Biochemist: The target is a bacterial growth inhibitor: MPLTFHPHPGMVLICDFNTGFKAPEMIKRRPVVVISPRPRRTNQLCTIVPLSTTAPNPVEPFHHRMDRRSLPGKLARKETWAKCDMLATVSLERLDRVMVGKEPTGKRIYIAQQVLDEDFEAIRRGVMIALGVINPA

The starting antibody Fv, numbered sequentially along each chain, is: VH: QITLKESGPTLVKPTQTLTLTCTFSGFNFDTDKAYISWIRQPPGKALEWLASIDWDDDKENNPSLKSRLTVTKDTSKNQVVLTMTNMDPVDTATYYCARMTYISANILIMGVWGQGTLVTVSS VL: DIQMTQSPSSLSTSVGDRVTITCRASQGIYYWLAWYQQKPGKAPKLLIYAASNLHSGVASRFSGSGSGTDFTFTISSLQPEDVATYFCQQDFSYPFTFGQGTKLEIK

Backbone model:
């Protein structure tokens, strides 16, 4: 279900990577964290960092292990990593809210979870490291 | 009204494979985005979580038993099935299925349990 | 795996008394802890979720507190129907794990 609003930085959403992306790029539908600010006039684009429950091997300075409290649904029950070197700018059409359940009436329950500030800052730092803007500590 | 009921053999011989069925009602596994867990309890001992399966066929197995456990679903029959190979007398326990539900973004509860079925593993 | 250690293992008190049971996790689990009541021959019944929230239909004399590694379950005034075994359970990380239980009896 497409978004009806421009996402805020720190939101966790589902991104459809199925069309136009090729391995080893991120493929399939994956959770992501929005890292771009909202523009004053929407351009229908945002920049995201993908999340994965696959632990990186080796762990690099641009990988960030997420606090479980930042994560919606079943991601909160698994060790989850932000892969900050895999940032991408995508159309809002690729993005959907995280669905966690259904009410008895059949209405879908969606959560637009925002990550904790500590996680957001760590993700931004990971992106700067991946881009060579700063050196790892 | 949501209900779950475990069914299967009550007596199994060592080395045999146990197959238990959790039959549920009051929800649709796929359209209601359901989660089901299997939990066992040896007589007089603590509960042990075994496995879970969700609507998206995402599965989790207890790593201490993972080579022995298979969990599957048959949504046309409202069933989740646990298979456990190479049974041993130490596996004698009451086996439960339970429905897990998210009540907020990341808070999960096991709010509905079946009545349980005792499985005895004996020669 | 996250080990859950309950204390005490058994407890015998009088009707009307305050009952306190503790649970310690082997690592931080934030608030992802539940408390269950189990009577002989019955399935566990959820009482408390996310450390401190009362499940629907559960009497207000039951409560929970704590976060991180140390958690407390309280019955403010013990009733005869509260005779049972009580378990904590973490749902922070797979495999989900349970405490060994506290058997509560009335003197």

Structural biologist: All structures and binding effects here are inferred by computation, not measured.

Biochemist: What comes of light-chain Asp91 to Gly, Ser93 to Lys and Tyr94 to Trp?

Structural biologist: A large predicted loss, with no reliable pose. In the starting design, Asp91 forms a salt bridge and a backbone hydrogen bond with target Arg77, while Tyr94 rests against it. Removing an acid and adding lysine near an arginine may be the problem, but no replacement is isolated.

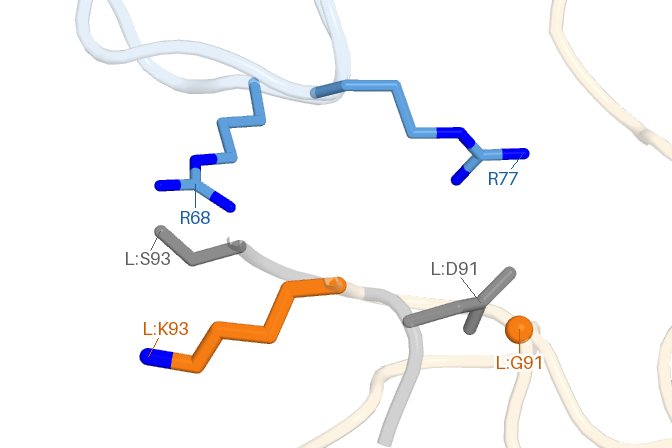
Light-chain Asp91 to Gly and Ser93 to Lys, with old side chains gray, new ones orange, and target Arg68 and Arg77 blue. In every panel, a dashed line is a polar contact in that particular model; a bond that most other predictions lack is treated as absent in the text.

Biochemist: And heavy-chain Thr31 to Trp, Asp54 to Glu and Glu60 to Gln, with light-chain Phe92 to Tyr?

Structural biologist: This mutant ranks lower than the start. Glu54 keeps the salt bridge to target Lys74, and Tyr92 still holds target Arg68. However, neutral Gln60 gives up the salt bridge to target Lys78, and Trp31 loses the backbone hydrogen bond to target Lys102. Hydrogen bonds to target Gly73 and Asp67 also go, so the cost may be shared.

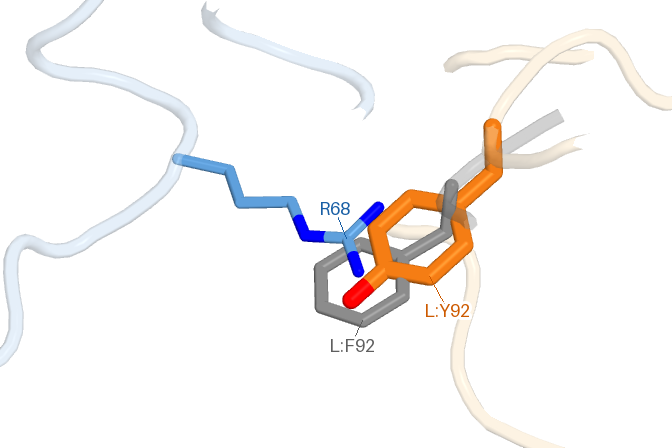
Light-chain Phe92 to Tyr beside target Arg68.

Biochemist: What about light-chain Trp32 to Phe and Phe92 to Leu?

Structural biologist: Predicted affinity is higher, and both carry forward. Leu92 preserves the packing and backbone hydrogen bond with target Arg68. Trp32 lies against target Arg68, Arg69 and Arg77, whereas Phe32 keeps only Arg77. Smaller side chains may fit more easily among these arginines, though the contacts don't explain the gain.

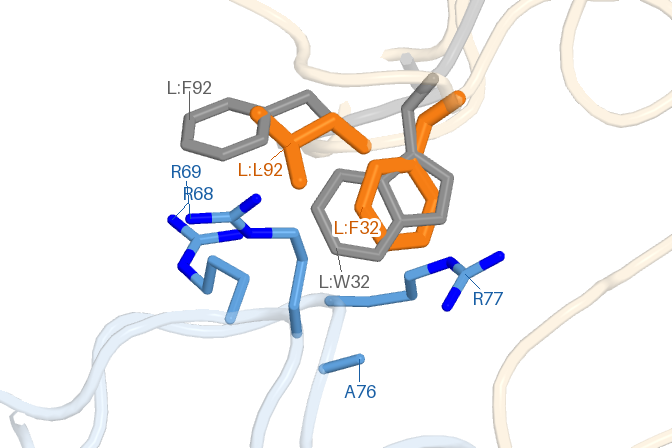
Light-chain Trp32 to Phe and Phe92 to Leu among target Arg68, Arg69, Ala76 and Arg77.

Biochemist: How do light-chain Tyr30 to Arg and Ser93 to Asn fare?

Structural biologist: The mutant is expected to be a much weaker binder, and its placement is uncertain. Tyr30 lies across target Asp67, Arg68 and Arg69, and Ser93 hydrogen-bonds to Arg68. Another arginine here plausibly brings repulsion, although Asn93 could contribute.

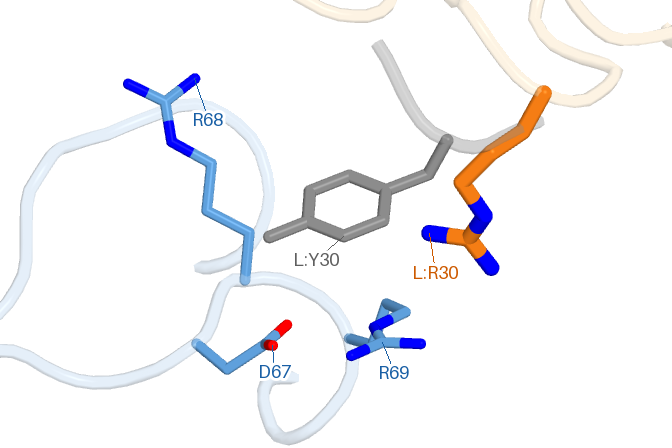
Light-chain Tyr30 to Arg near target Asp67, Arg68 and Arg69.

Biochemist: Heavy-chain Ala105 to Ile, with light-chain Phe96 to Trp?

Structural biologist: That ranks lower. Ile105 retains the backbone hydrogen bond to target Gly73 and extends its packing from target Ile111 to Pro72 and Gln113. Trp96, like the phenylalanine, only grazes target Arg77. Added contact is no guarantee of improvement, and the cause of the loss is unclear.

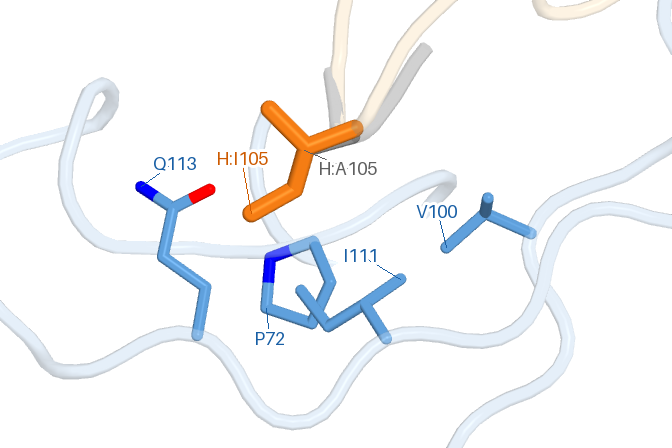
Heavy-chain Ala105 to Ile with target Pro72, Val100, Ile111 and Gln113.

Biochemist: What happens with heavy-chain Thr31 to Phe and Asn106 to Thr?

Structural biologist: Predicted affinity is lower. Phe31 gains packing against target Lys102, but Thr106 loses asparagine's hydrogen bonds to the backbone of target Arg69 and Leu71, keeping only its own backbone bond to Arg77. Threonine is probably too short to stand in for the amide.

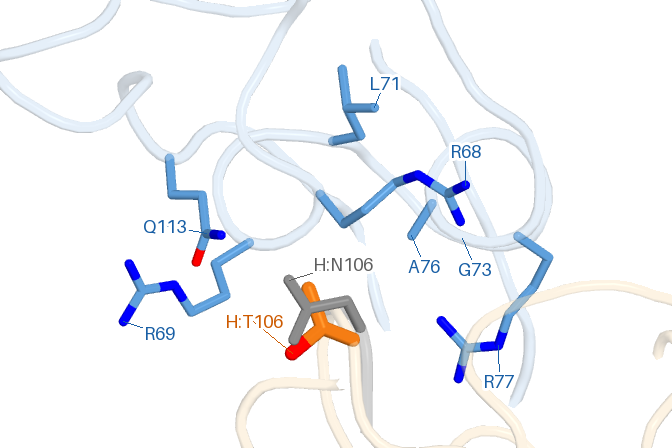
Heavy-chain Asn106 to Thr amid target residues including Arg69, Leu71 and Arg77.

Biochemist: And heavy-chain Lys33 to Tyr, Tyr35 to Glu, Asp58 to Gln and Ile103 to Lys?

Structural biologist: A predicted gain, making this the best design so far. Tyr33 keeps the contact with target Met99 and adds Lys102. Glu35 forms a salt bridge to target Lys74, which the tyrosine hardly reaches. Gln58 surrenders salt bridges to target Lys74 and Lys78, and Lys103 makes no lasting contact. Better packing and a relocated acid may together outweigh that loss.

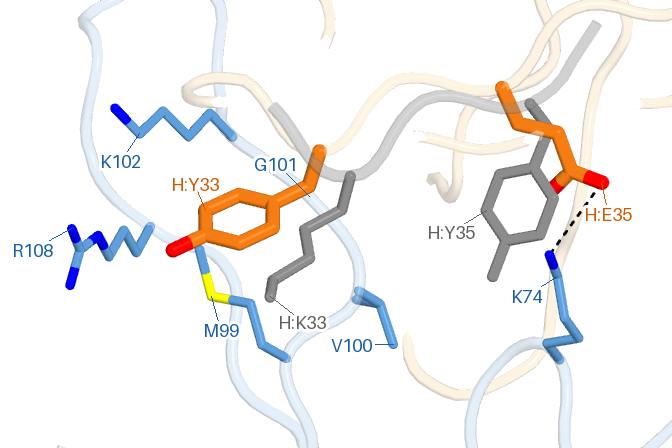
Heavy-chain Lys33 to Tyr and Tyr35 to Glu with target residues including Lys74, Met99 and Lys102.

Biochemist: What of heavy-chain Thr31 to Leu and Ile109 to Leu?

Structural biologist: It ranks about the same, so neither is kept. Leu31 drops the backbone hydrogen bond to target Lys102, suggesting that bond matters little. Position 109 has no persistent target contact with either side chain.

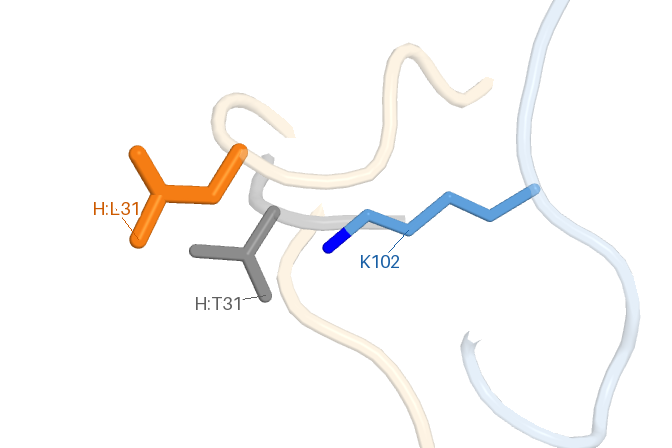
Heavy-chain Thr31 to Leu beside target Lys102.

Biochemist: Heavy-chain Asp32 to Ile and Glu60 to Tyr, plus light-chain Asp91 to Tyr?

Structural biologist: Predicted affinity is far lower, and no dependable pose emerges. These acids pair with target Lys102, Lys78 and Arg77, respectively. Stripping negative charge from opposite such a basic surface is a likely cause, though the individual costs can't be separated.

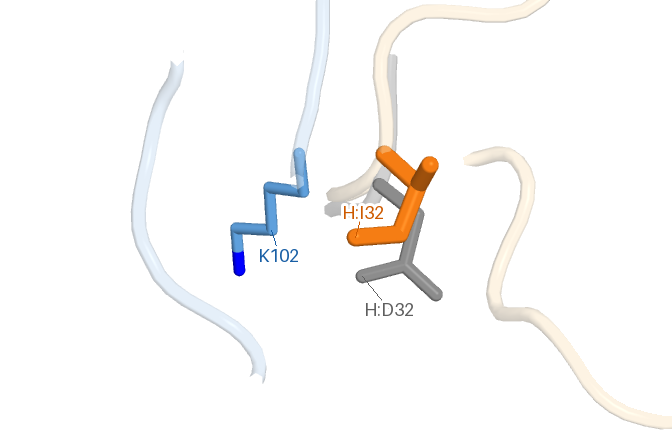
Heavy-chain Asp32 to Ile near target Lys102, with the mutant laid onto the earlier design's pose.

Biochemist: How about heavy-chain Glu35 to Arg and Gln58 to Asp, with light-chain Leu92 to Lys?

Structural biologist: This is expected to be a weaker binder. Arg35 loses the salt bridge to target Lys74, and Lys92 keeps the backbone bond to target Arg68 but not the packing. Heavy-chain Asp56 and Asp58 pick up salt bridges to target Lys74 and Lys78, respectively, which apparently can't offset placing positive charges near positive ones.

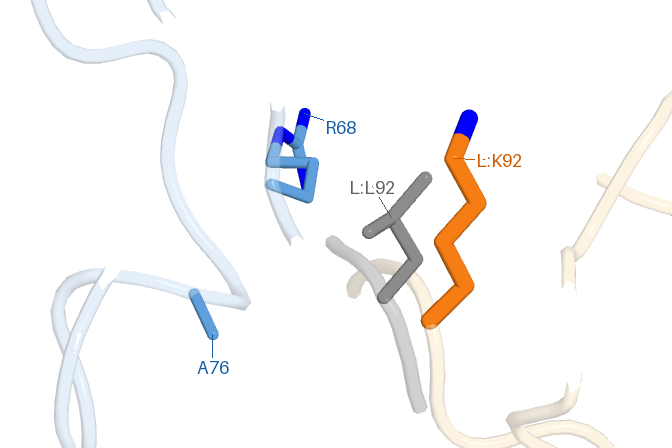
Light-chain Leu92 to Lys beside target Arg68 and Ala76.

Biochemist: And heavy-chain Asp54 to Trp, Gln58 to Trp and Asn106 to Trp, with light-chain Phe32 to Ile?

Structural biologist: It ranks far lower and can't be placed with confidence. The replacements remove Asp54's charge from beside target Lys74, Asn106's amide from the target backbone, and Phe32's ring from target Arg77. The bulky tryptophans may also crowd the interface.

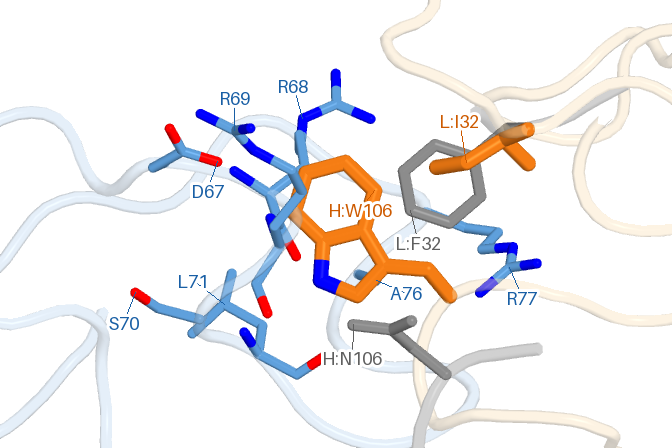
Heavy-chain Asn106 to Trp and light-chain Phe32 to Ile, laid onto the earlier design's pose, near target residues including Arg69, Leu71 and Arg77.

Biochemist: What do heavy-chain Asn28 to Ser and Gln58 to Asp do?

Structural biologist: Predicted affinity is essentially unchanged, and the mutant is set aside. Neither residue at 28 engages the target. Asp58 regains a salt bridge to target Lys74, perhaps redundant because heavy-chain Glu35 and Asp54 already pair with that lysine.

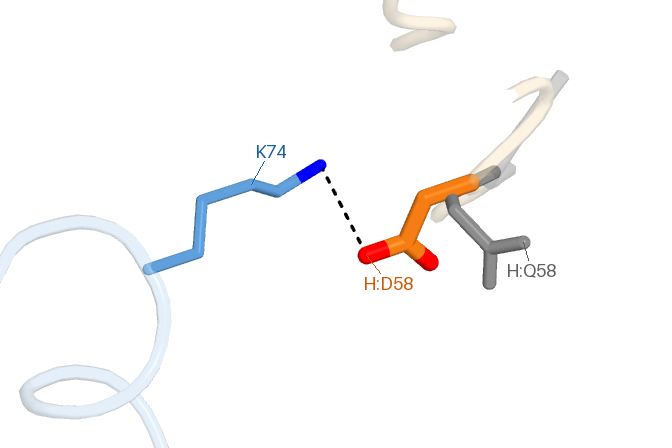
Heavy-chain Gln58 to Asp beside target Lys74.

Biochemist: Heavy-chain Thr31 to Ser, with light-chain Leu92 to Gly?

Structural biologist: That ranks about level, and neither carries forward. Ser31 and Gly92 keep their backbone hydrogen bonds to target Lys102 and Arg68, which need no particular side chain. Arg68 loses the leucine's packing and its bond to light-chain Ser93, but new packing elsewhere against target Gln113 and Lys78 may compensate.

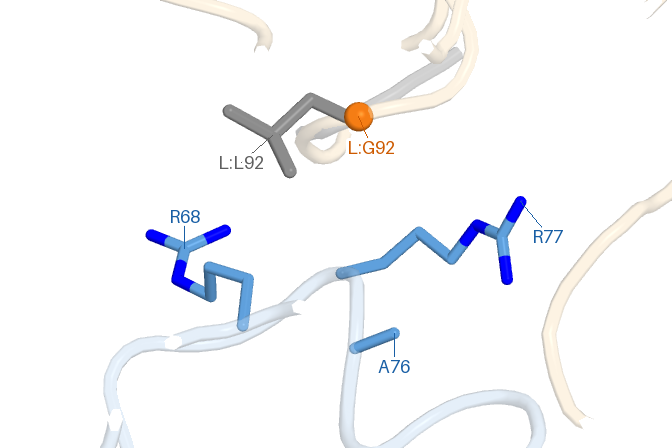
Light-chain Leu92 to Gly with target Arg68, Ala76 and Arg77.

Biochemist: What about heavy-chain Gln58 to Asp, Ala105 to Pro and Ile107 to Gly?

Structural biologist: This mutant is expected to be a stronger binder and becomes the best design so far. Asp58 pairs with target Lys74, though that brings no predicted gain alongside Ser28. Pro105 loses the backbone bond to target Gly73, and Gly107 only brushes target Arg77. Elsewhere, heavy-chain Glu35 and Tyr102 settle against Lys74, although Tyr102 loses its bond to that residue's backbone. Proline and glycine may reshape their loop, an indirect effect the contacts can't establish.

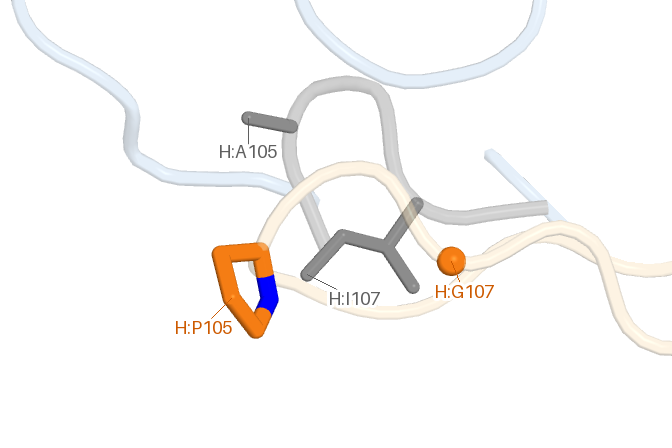
Heavy-chain Ala105 to Pro and Ile107 to Gly, with the old binder laid onto the new pose and no target residue close enough to draw.

Biochemist: And heavy-chain Tyr102 to Phe with Asn106 to Asp?

Structural biologist: A large predicted loss, without a trustworthy pose. Tyr102 nestles against target Gly73, Lys74, Arg77 and Val100, while Asn106's backbone bonds to Arg77. The replacements preserve shape but remove side-chain hydrogen-bond donors, and one adds charge. Both original side chains bond to the target backbone in earlier designs, so that chemistry may matter.

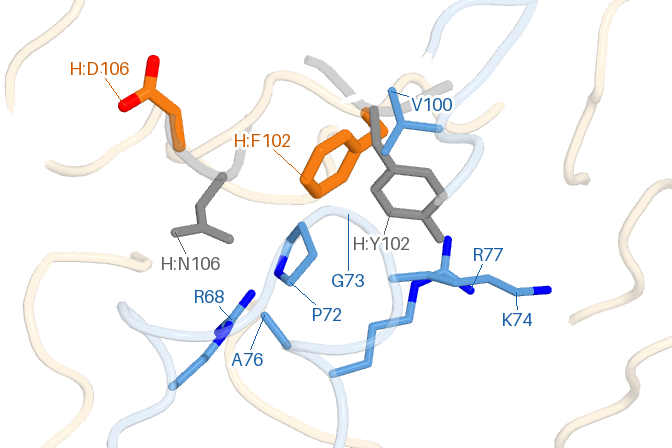
Heavy-chain Tyr102 to Phe and Asn106 to Asp amid target residues including Gly73, Lys74, Arg77 and Val100.

Biochemist: How do heavy-chain Asp58 to Lys and Lys103 to Ser fare?

Structural biologist: The mutant ranks higher, and both are kept. Lys58 forfeits the salt bridge to target Lys74, and position 103 stays marginal to target Ile111, so the direct contacts don't explain it. However, heavy-chain Pro105 gains a backbone bond to target Gly73, and heavy-chain Asn106 closes against Gly73 and Ala76. The loop may be seated better.

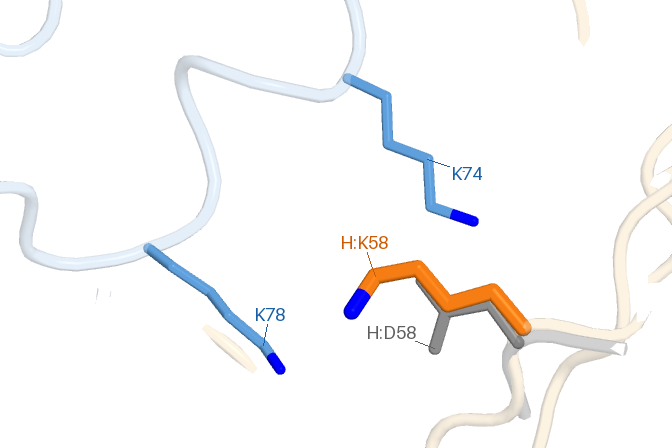
Heavy-chain Asp58 to Lys near target Lys74 and Lys78.

Biochemist: Heavy-chain Glu35 to Leu, with light-chain Leu92 to Gly?

Structural biologist: Predicted affinity is far lower, and the pose is unresolved. Leu92 contacts target Arg68, but glycine is tolerated there in an earlier mutant. Suspicion therefore falls on Leu35, which can't replace glutamate's salt bridge to target Lys74.

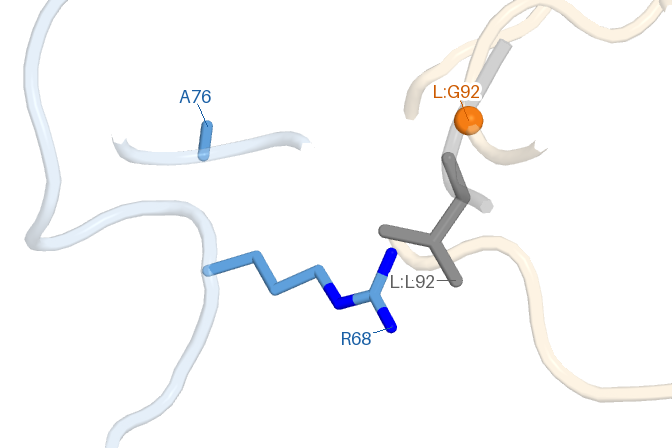
Light-chain Leu92 to Gly beside target Arg68 and Ala76.

Biochemist: Which design is best overall?

Structural biologist: The one with heavy-chain Tyr33, Glu35, Lys58, Ser103, Pro105 and Gly107, and light-chain Phe32 and Leu92. It ranks far higher than the start and has a confidently predicted interface: VH: QITLKESGPTLVKPTQTLTLTCTFSGFNFDTDYAEISWIRQPPGKALEWLASIDWDDKKENNPSLKSRLTVTKDTSKNQVVLTMTNMDPVDTATYYCARMTYSSPNGLIMGVWGQGTLVTVSS VL: DIQMTQSPSSLSTSVGDRVTITCRASQGIYYFLAWYQQKPGKAPKLLIYAASNLHSGVASRFSGSGSGTDFTFTISSLQPEDVATYFCQQDLSYPFTFGQGTKLEIK

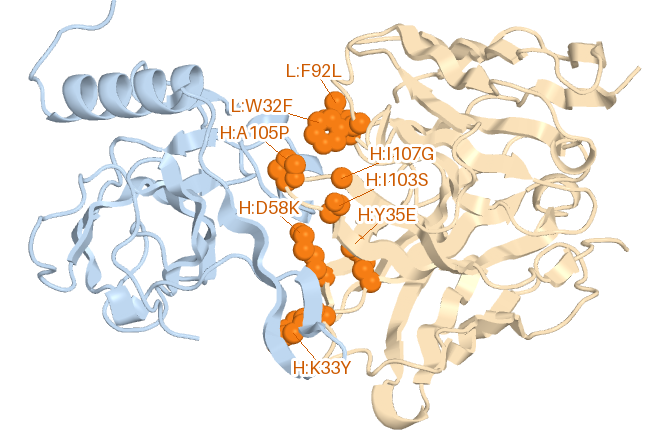
The whole final complex, with the target pale blue, the binder pale orange and side chains that differ from the start as orange spheres.

Biochemist: So what does this target want from a binder?

Structural biologist: The predictions favor well-placed acids facing its basic residues: heavy-chain Glu35 and Asp54 at target Lys74, heavy-chain Glu60 at target Lys78, and light-chain Asp91 at target Arg77. An extra acid at heavy-chain 58 appears dispensable.

They also favor aromatic packing, with light-chain Tyr30, Phe32 and Tyr94 against the target's arginines, heavy-chain Tyr33 near target Met99, and heavy-chain Tyr102 over target Gly73 and Lys74. Heavy-chain 106 seems to need asparagine's amide for the target backbone, in a loop that accommodates proline at 105 and glycine at 107. Light-chain 92 bonds through its backbone and needs no ring.

Since the replacements come in groups, individual roles remain inferences. Still, the predictions argue against removing those key acids, putting positive charge at heavy-chain 35 or beside the target's arginines, and adding bulk at heavy-chain 105 or 106.